# Reading an Interface Through Its Replacements: Molybdopterin Synthase Catalytic Subunit

The target is the molybdopterin synthase catalytic subunit.

Target sequence: MARPVVSIQTADFDLSDEVAALRAGDGGIGAIASFVGTVRDRNDGTGVSALELEHYPGMTERAIEAMVDEARKRFPILGVRVVHRVGPLRPLDQIVLVAVTSPHRGAAFQACEFLMDYLKTQAPFWKKETTPDGARWVDARVSDDAALARWGIAAGNAVGSAPSGAPSGAPGGAAGDGAPA

Starting binder, the first reference: MSLEELKEKVKELLEYVKKNAKSMSKEEKLKYFEQIEKLGDELQKLTGDLSVMWEGFDRMTEIKQGLIDEVFSPGRLGELERLFLEVIAKAQ

Modelled complex:
């Protein structure tokens, strides 16, 4: 009963449990690399920063699965787990987990970093933005030309490369404060 | 379904929506957008190409921002149809 590679959920996750499940039963693993993204308290050391995320059910999962498939082509990885939270999140809350197993330390780190850069820039999530006129949902993807260039991810080449929230698909501008996908 | 069947469904649905969008309520437009997105899902399943689904994400973003009438303009619907047909043609 293996866990799915990708989970989009409102519930929190436990890094230790996820890593234990990912490494179970595979003696070829020599390294595990993981990253956990959290909500930062950037603008108010005493207040509450609101972050609320929404995904596109079905589509977001398939896009992230395609990103994982690309990582498997590029790096000798054995297992992958991605958990991304949606809904309201508060400072210090966990947002996203990426965990990768590989025979080798270098590949595990590279694949983990590749997946986080890919998710941050390309995964289709919306972020709730509150204005004087009310709340609205905007594209949560983060613009990062250096990361895209490092990995060779371009709009026409990447499986998960979609434009930011602008019409006609161009990548979005400098981005928001929240964690991306 | 086959790519040829998908192509014909795309043409039929988008021609109908382009012809009738001015008379559609917002609720009707959303129901048709859902149908268009299901065709995008089938295209991704048949080809592995995510371009139409990504375009769907961008258009849903515009809808969430109150721009549904612009998304359903004949020019924008024409652009979406062309994208579908380009992806289908590339896969054939």
């Amino acid at each position: 009963m293996a866990r799915p590679v990708v989970s989009i959920q409102t519930a929190d996750f436990d890094l230790s449990d996820e890593v234990a499940a990912l490494r179970a039963g595979d003696g070829g693993i020599g390294a595990i690399a993981s990253f956990v993204g959290t909500v930062r308290d950037r603008n108010d050391g005493t207040g509450v920063s609101a972050l609320e995320l929404e995904h596109y059910p079905g589509m977001t999962e398939r896009a992230i699965e395609a990103m994982v498939d690309e990582a498997r082509k590029r790096f000798p990885i054995l297992g992958v787990r991605v958990v991304h939270r949606v809904g309201p999140l508060r400072p210090l809350d966990q947002i996203v987990l990426v965990a990768v197993t590989s025979p080798h330390r270098g590949a595990a780190f590279q694949a983990c970093e590749f997946l986080m850069d890919y998710l941050k820039t390309q995964a289709p999530f919306w972020k709730k933005e509150t204005t004087p006129d009310g709340a609205r949902w905007v594209d949560a993807r983060v613009s990062d030309d250096a990361a895209l260039a490092r990995w060779g991810i371009a709009a026409g080449n990447a499986v998960g490369s979609a434009p930011s929230g602008a019409p006609s698909g161009a990548p979005g501008g400098a981005a928001g404060d929240g964690a991306p996908a | 379904m086959s790519l040829e069947e998908l192509k014909e469904k795309v043409k039929e649905l988008l021609e109908y929506v382009k012809k009738n969008a001015k008379s559609m309520s917002k609720e009707e437009k959303l129901k048709y957008f859902e149908q268009i997105e299901k065709l995008g899902d089938e295209l991704q399943k048949l080809t592995g190409d995510l371009s139409v689904m990504w375009e769907g994400f961008d258009r849903m973003t515009e809808i969430k921002q109150g721009l549904i009438d612009e998304v359903f303009s004949p020019g924008r619907l024409g652009e979406l149809e062309r994208l579908f047909l380009e992806v289908i043609a590339k896969a054939q």

All structures and effects here are computed, not measured: each effect comes from comparing how a structure prediction model rates the interfaces.

## Helices 2 and 3 against Met59, Arg62 and Pro124

In trial 1, what's the verdict on p.Gln44Asn/p.Phe57Met? Unfavourable, with much weaker predicted binding. In the reference, the binder's Gln44, on helix 2, packs on the target's Arg62. Phe57, on helix 3, reaches the target's Met59, Pro124, Phe125, Trp126, Asp139 and Arg141. The variant cannot be placed reliably, so its contacts can't be read. Losing the aromatic ring at 57 may matter, but the pair leaves the blame unassigned. The reference stays.

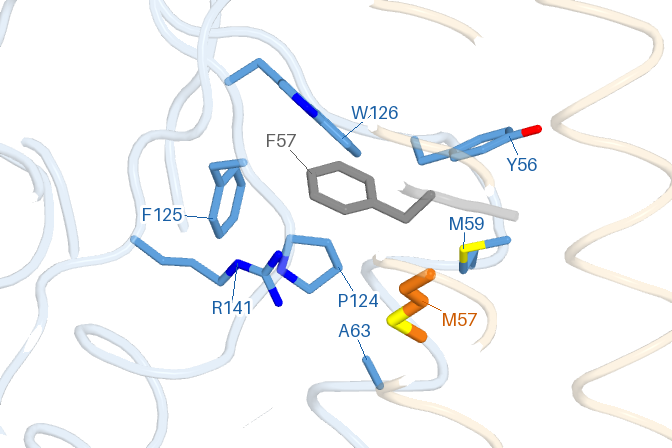
Close-up of p.Phe57Met (old side chain gray, new one orange, target blue) with target residues Met59, Pro124, Trp126 and Arg141. Only one of the repeated predictions is pictured each time, with dashes for its possible hydrogen bonds; the text goes by what most predictions agree on, which may be fewer bonds.

Does p.Leu50Arg/p.Trp54Phe, trial 2, impair binding of this binder to the target? Yes, predicted binding is severely impaired. Both residues sit on helix 3. Leu50 only grazes the target's Ala63 and Ala66, while Trp54 packs on its Met59, Ala63, Pro124, Arg141, Ser161 and Ala162. No trustworthy placement emerges for the variant. One possible reason is that Phe is smaller than Trp and covers less of that surface. The reference is unchanged.

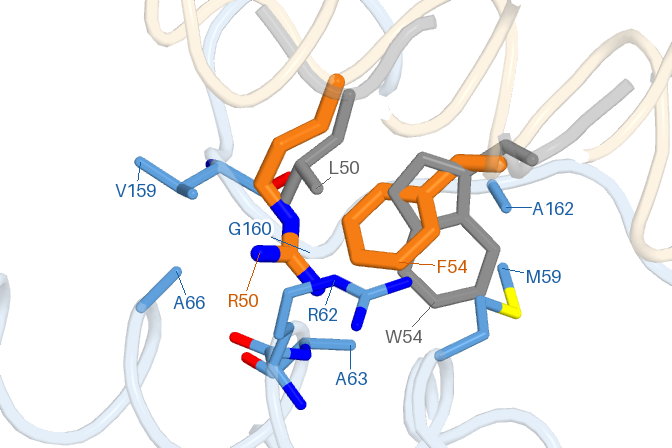
Close-up of p.Trp54Phe and p.Leu50Arg, laid onto the earlier design's pose, with target residues Met59, Arg62, Ala63 and Gly160.

Can you please tell me, is trial 3's p.Asp41Glu/p.Trp54Met variant better, worse, or the same as the reference for binding the target? Much worse, by prediction. On helix 2, the binder's Asp41 forms a salt bridge with the target's Arg62, and Glu would keep the negative charge. Trp54 has the broad contacts just described, and Met lacks its large aromatic surface, a likely handicap. The model again finds no dependable placement, so neither effect can be isolated. The reference stands.

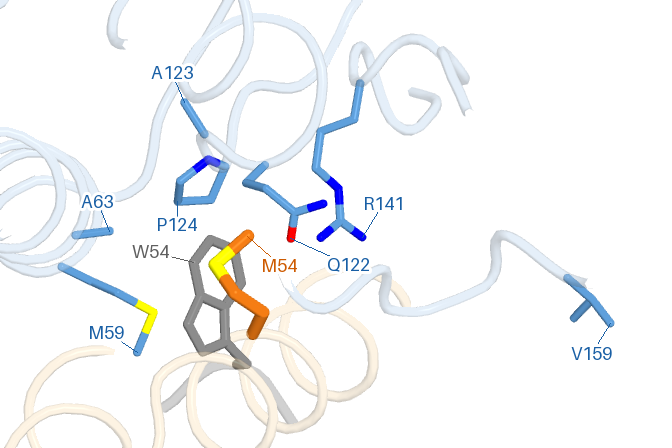
Close-up of p.Trp54Met with target residues Met59, Ala63, Pro124, Arg141 and Val159.

## Along helix 3, from Leu50 to Met60

We would like to know, if possible, whether trial 4's p.Leu14Phe/p.Met60Val variant should be considered a downgrade from the reference. No, it is predicted to be a large upgrade. Position 14, on helix 1, has no steady target contact before or after. Met60 packs on the target's Tyr56 and Trp126; Val60 keeps only Trp126. Yet the binder shifts, and Leu50 now packs on the target's Arg62 and Gly160, with a backbone-to-backbone hydrogen bond to Gly160. Phe57 loses Met59. The gains at Leu50 may outweigh the losses, though neither replacement can claim the credit. Both carry forward in the new reference.

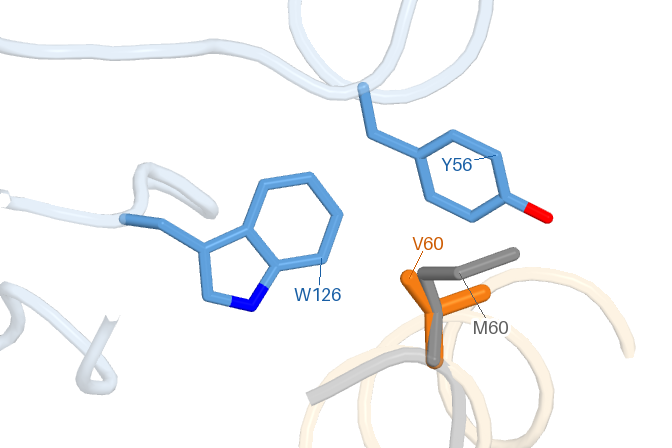
Close-up of p.Met60Val with target residues Tyr56 and Trp126.

Is p.Phe57Ile/p.Lys90Leu, trial 5, expected to be affinity-enhancing or affinity-reducing? Expected to be strongly reducing. Phe57 now packs on the target's Tyr56, Pro124, Phe125, Trp126 and Asp139; Ile57 holds only Met59 and Pro124. Lys90, on helix 5, loses a faint touch on the target's Ala162. The binder shifts, and Leu50 gives up Arg62 and Gly160, including the backbone hydrogen bond. Ile has no aromatic ring and is smaller, which fits the lost contacts at 57. The reference is kept.

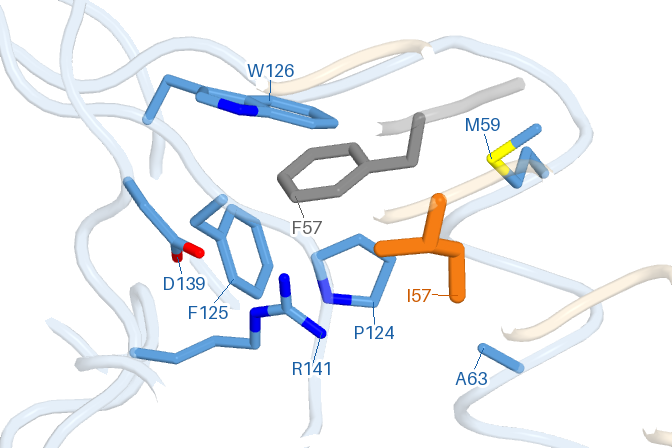
Close-up of p.Phe57Ile with target residues Met59, Pro124, Phe125, Trp126 and Asp139.

Could you possibly give me your verdict on trial 6's p.Leu50Phe/p.Trp54Arg: a help, a hindrance, or neither for binding the target? A hindrance, and a large one by prediction. Phe50 still packs on the target's Arg62 but loses Ala63 and Gly160, along with the backbone hydrogen bond. Arg54 keeps a side-chain hydrogen bond to the backbone of the target's Val159 and touches several loop residues, but leaves Pro124 and comes near the target's Arg141. Like charges repel, a plausible cost of Arg here. The reference holds.

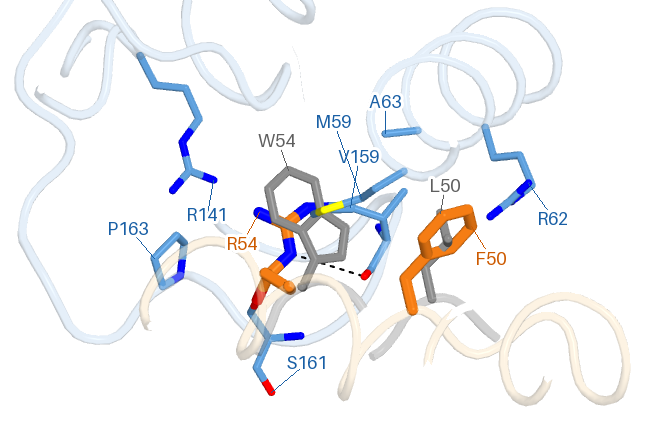
Close-up of p.Trp54Arg and p.Leu50Phe with target residues Met59, Arg62, Arg141, Val159 and Ser161.

## The Tyr56 side and the far end of helix 3

In trial 7, what's the verdict on p.Gly56Trp/p.Gln65Trp? Unfavourable, with much weaker predicted binding. Both positions are on helix 3 and touch the target only lightly: Gly56 at Tyr56, Gln65 at Trp137 and Val138. The variant has no reliable placement. Trp is far bulkier than either original residue, so crowding is a reasonable suspicion, but the two replacements can't be separated. The reference remains.

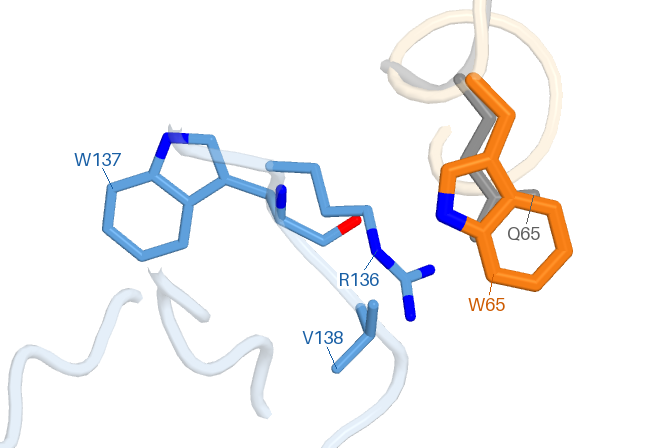
Close-up of p.Gln65Trp, laid onto the earlier design's pose, with target residues Arg136, Trp137 and Val138.

Does p.Met53Gly/p.Val60Lys, trial 8, impair binding of this binder to the target? Yes, predicted binding is badly impaired. Met53 packs on the target's Met59, whereas Gly53 merely brushes Met59 and Arg62. Val60 packs on the target's Trp126, and Lys60 finds no steady partner. The binder also settles in a different position. Swapping two hydrophobic side chains for a bare Gly and a charged Lys plausibly costs packing. The reference stays put.

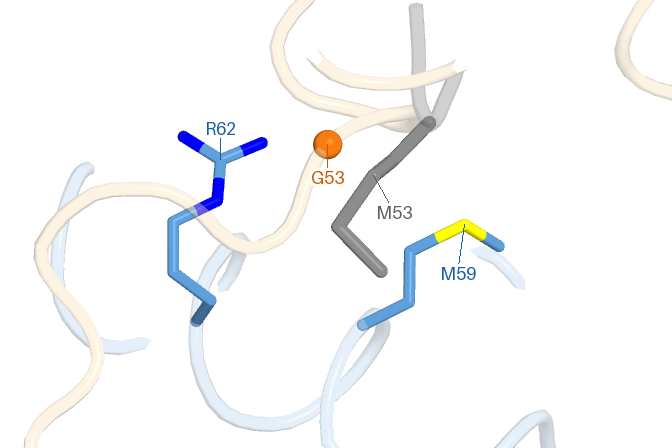
Close-up of p.Met53Gly with target residues Met59 and Arg62.

Can you please tell me, is trial 9's p.Glu37Gln/p.Leu67Lys variant better, worse, or the same as the reference for binding the target? Better, by prediction. On helix 2, Gln37 keeps both the hydrogen bond and the packing that Glu37 has with the target's Tyr56. Position 67, on helix 4, has no steady contact either way. Phe57 regains the target's Met59, but Asp41 and Asp58 lose salt bridges to Arg62 and Arg141, and Trp54 loses Val159. The contacts don't clearly explain the gain. Both replacements join the reference.

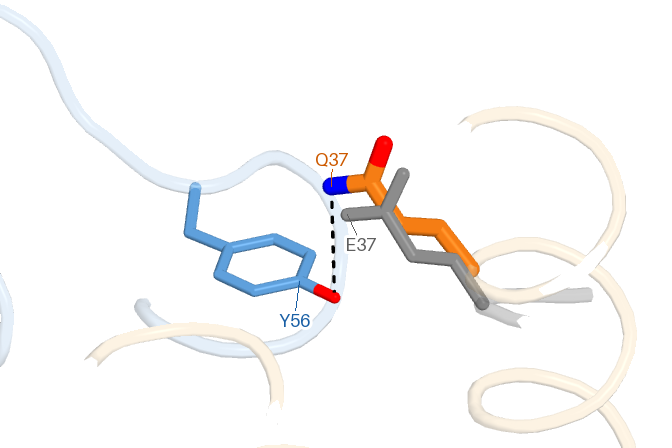
Close-up of p.Glu37Gln with target residue Tyr56.

We would like to know, if possible, whether trial 10's p.Lys64Thr/p.Gln65Arg variant should be considered a downgrade from the reference. Yes, a large predicted downgrade. On helix 3, Lys64 forms a salt bridge with the target's Glu54 and packs on its Trp126 and Trp137; Thr64 only skims Pro57. Gln65's side-chain hydrogen bond to the backbone of Trp137 disappears with Arg65, and the binder takes up a different position. Uncharged Thr cannot replace the salt bridge, a likely part of the loss. The reference is retained.

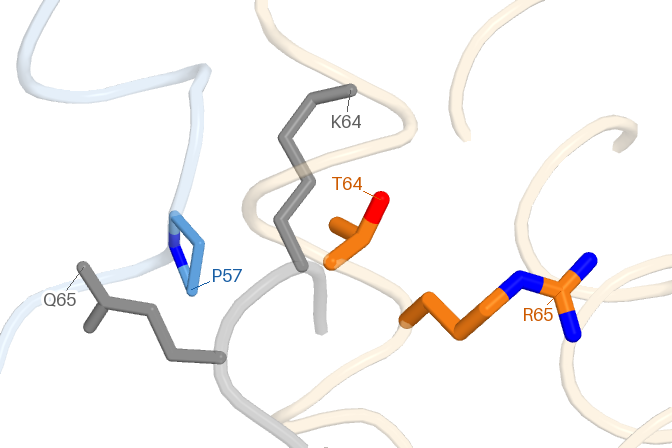
Close-up of p.Lys64Thr and p.Gln65Arg, the old binder laid onto the new pose, with target residue Pro57.

## Trp126, Arg62 and the loop at Ala162

Is p.Val60Phe/p.Lys90Met, trial 11, expected to be affinity-enhancing or affinity-reducing? Expected to be reducing. Phe60 still packs on the target's Trp126, as Val60 does. Position 90 loses a faint touch on the target's Pro163. Elsewhere, Gln44 gains a hydrogen bond to Arg62, but Phe57 loses Met59. Phe's extra bulk at 60 may disturb its surroundings, though the paired replacement leaves that open. The reference does not change.

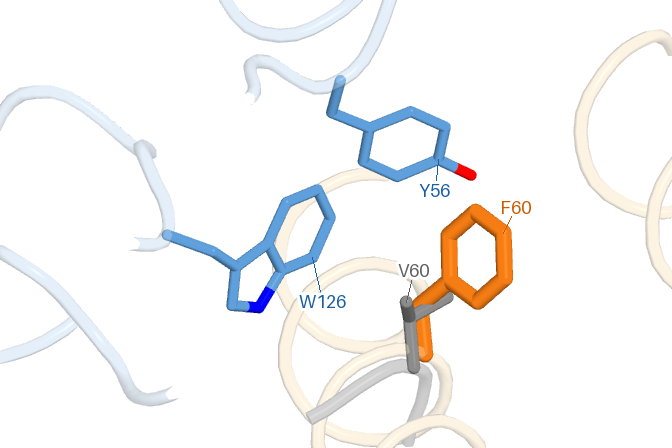
Close-up of p.Val60Phe with target residues Tyr56 and Trp126.

Could you possibly give me your verdict on trial 12's p.Phe57Leu/p.Asp58Met: a help, a hindrance, or neither for binding the target? A hindrance, and a large one by prediction. Phe57 packs on the target's Tyr56, Met59, Pro124, Phe125, Trp126 and Asp139, and Asp58 hydrogen-bonds to its Asn157. The variant yields no dependable placement. Leu lacks Phe's ring and Met lacks Asp's charged, hydrogen-bonding group; either could contribute. The reference is as before.

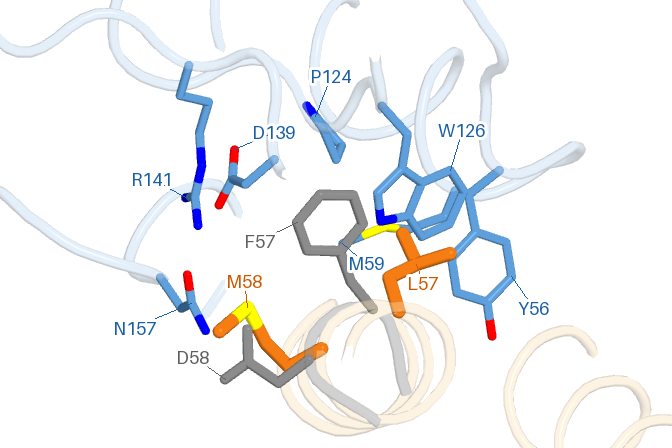
Close-up of p.Phe57Leu and p.Asp58Met, laid onto the earlier design's pose, with target residues Met59, Pro124, Trp126 and Asn157.

In trial 13, what's the verdict on p.Gln44Asn/p.Lys90Arg? Favourable: predicted binding improves. Gln44 only grazes the target's Arg62, whereas Asn44 packs on it and forms a hydrogen bond. Arg90 drops the faint touch on Pro163. Asp41 regains its salt bridge with Arg62, although the binder's Lys45 now sits near that same positive charge. The fuller engagement of Arg62 may explain the gain, without proving which replacement brings it. Both enter the reference.

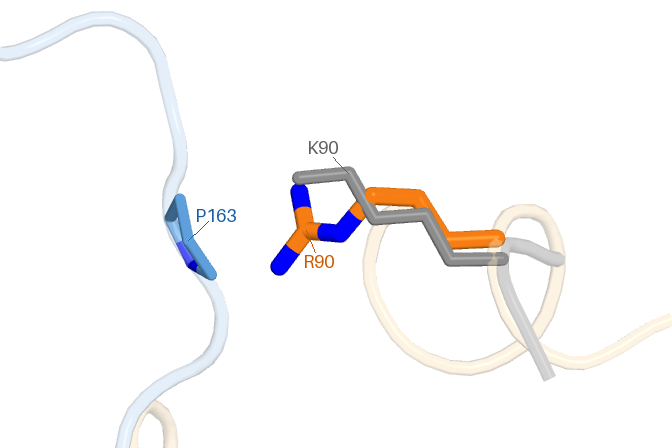
Close-up of p.Lys90Arg with target residue Pro163.

Does p.Asp49Asn/p.Lys64Leu, trial 14, impair binding of this binder to the target? Yes, predicted binding is severely impaired. Asp49, in a binder loop, uses its side chain to hydrogen-bond to the backbone of the target's Ala162. Lys64 has its salt bridge with Glu54 and its packing on Trp126 and Trp137. The variant can't be placed with confidence. Leu is hydrophobic but uncharged, so losing the salt bridge is a fair suspicion. The reference survives.

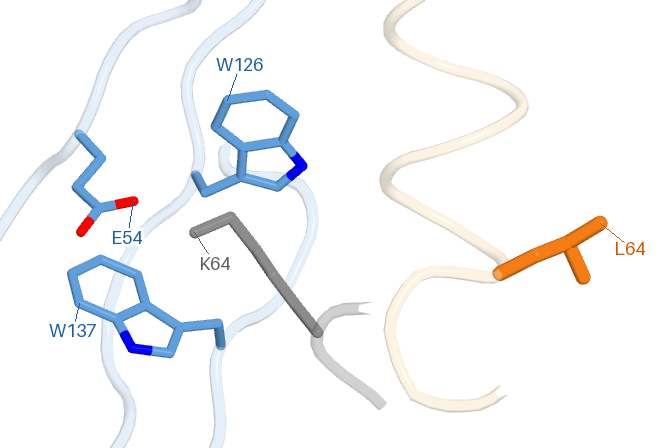
Close-up of p.Lys64Leu, laid onto the earlier design's pose, with target residues Glu54, Trp126 and Trp137.

## Around Arg62, Glu54 and Val159

Can you please tell me, is trial 15's p.Lys45Ala/p.Leu50Ile variant better, worse, or the same as the reference for binding the target? Worse, by prediction. Ala45 removes a positive charge from beside the target's Arg62, and Ile50 keeps all of Leu50's contacts, including the backbone hydrogen bond to Gly160. Yet Asp41 loses its salt bridge with Arg62, and Asn44 loses both its hydrogen bond and its packing there. Trp54 gains Val159. The weaker hold on Arg62 fits the result, but its cause is unclear. The reference stays in place.

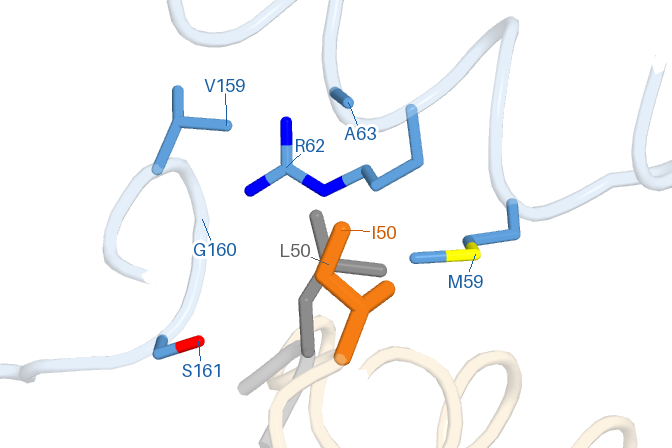
Close-up of p.Leu50Ile with target residues Arg62, Ala63, Val159 and Gly160.

We would like to know, if possible, whether trial 16's p.Gln37Phe/p.Lys64Val variant should be considered a downgrade from the reference. Yes, a large predicted downgrade. Gln37 packs on the target's Tyr56, and Lys64 again links Glu54, Trp126 and Trp137. No reliable placement appears. Val64 cannot form the salt bridge, which may weigh heavily; the part played by Phe37 is unknown. The reference is untouched.

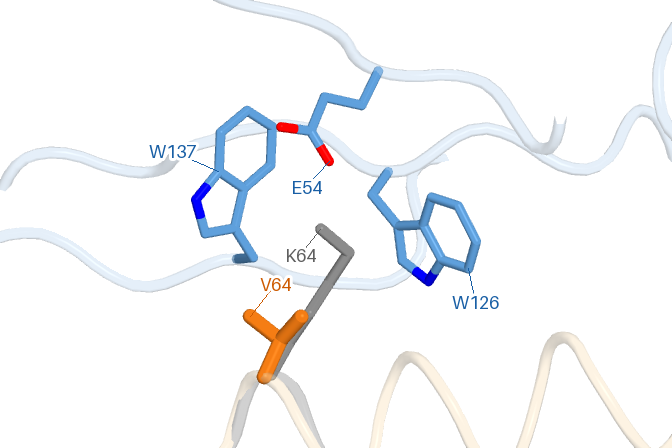
Close-up of p.Lys64Val, laid onto the earlier design's pose, with target residues Glu54, Trp126 and Trp137.

Is p.Lys45Glu/p.Trp54Ser, trial 17, expected to be affinity-enhancing or affinity-reducing? Expected to be strongly reducing. Glu45 gains a salt bridge with the target's Arg62, but Asp41 loses its own and Asn44 stops packing there. Trp54 packs on Met59, Pro124, Arg141 and Asn157, and its side chain hydrogen-bonds to the backbone of Val159; Ser54 just brushes Met59. Leu50's backbone hydrogen bond to Gly160 goes too. Small Ser cannot fill Trp's place, a likely major cost. The reference stands.

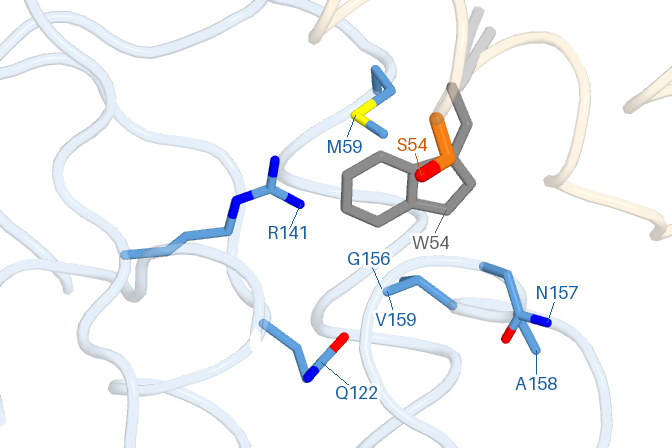
Close-up of p.Trp54Ser with target residues Met59, Arg141, Asn157 and Val159.

## The best design and what this target wants

The best design is the reference set in trial 13. It carries p.Leu14Phe/p.Met60Val, p.Glu37Gln/p.Leu67Lys and p.Gln44Asn/p.Lys90Arg, and is predicted to bind far better than the starting binder.

Final sequence: MSLEELKEKVKELFEYVKKNAKSMSKEEKLKYFEQIQKLGDELNKLTGDLSVMWEGFDRVTEIKQGKIDEVFSPGRLGELERLFLEVIARAQ

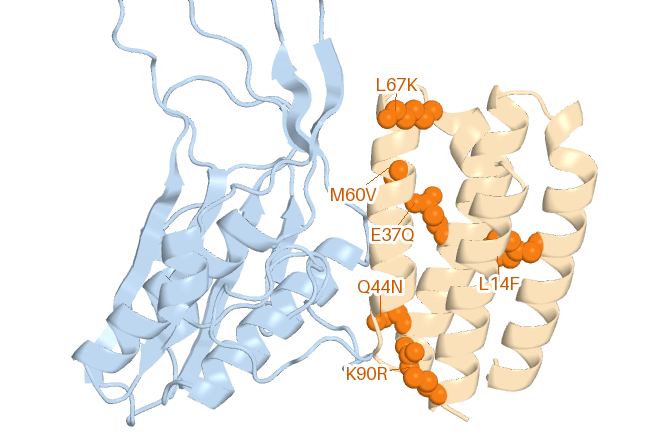
The whole final complex, target pale blue and binder pale orange, with the side chains that differ from the start shown as orange spheres.

The predictions favor a helix 3 that presents large aromatic residues to the target. Phe57 covers Tyr56, Met59, Pro124, Phe125 and Trp126; Met, Ile and Leu there all come with large losses. Trp54 spans Met59, Pro124 and the loop near Val159; Phe, Met, Arg and Ser all fare badly. Every one of these trials had a second replacement, so the pattern is strong but not proof.

Beside Trp126, position 60 seems to suit a compact hydrophobic residue: Val appears in the best design, while variants with Lys or Phe lose ground. Position 64 favors Lys, which pairs with Glu54 and lies against two tryptophans; Thr, Leu and Val all accompany large losses. Leu50 is best left alone, although its Ile variant keeps every contact.

On helix 2, the target's Arg62 favors an acidic Asp41 and a polar Asn44, and Tyr56 accepts a polar Gln37. A new salt bridge at 45 does not rescue a binder that has lost Trp54. What the predictions advise against is trimming the aromatic residues, removing Lys64's charge, or adding bulk at lightly touching positions such as 56 and 65, where the evidence comes from a single paired trial.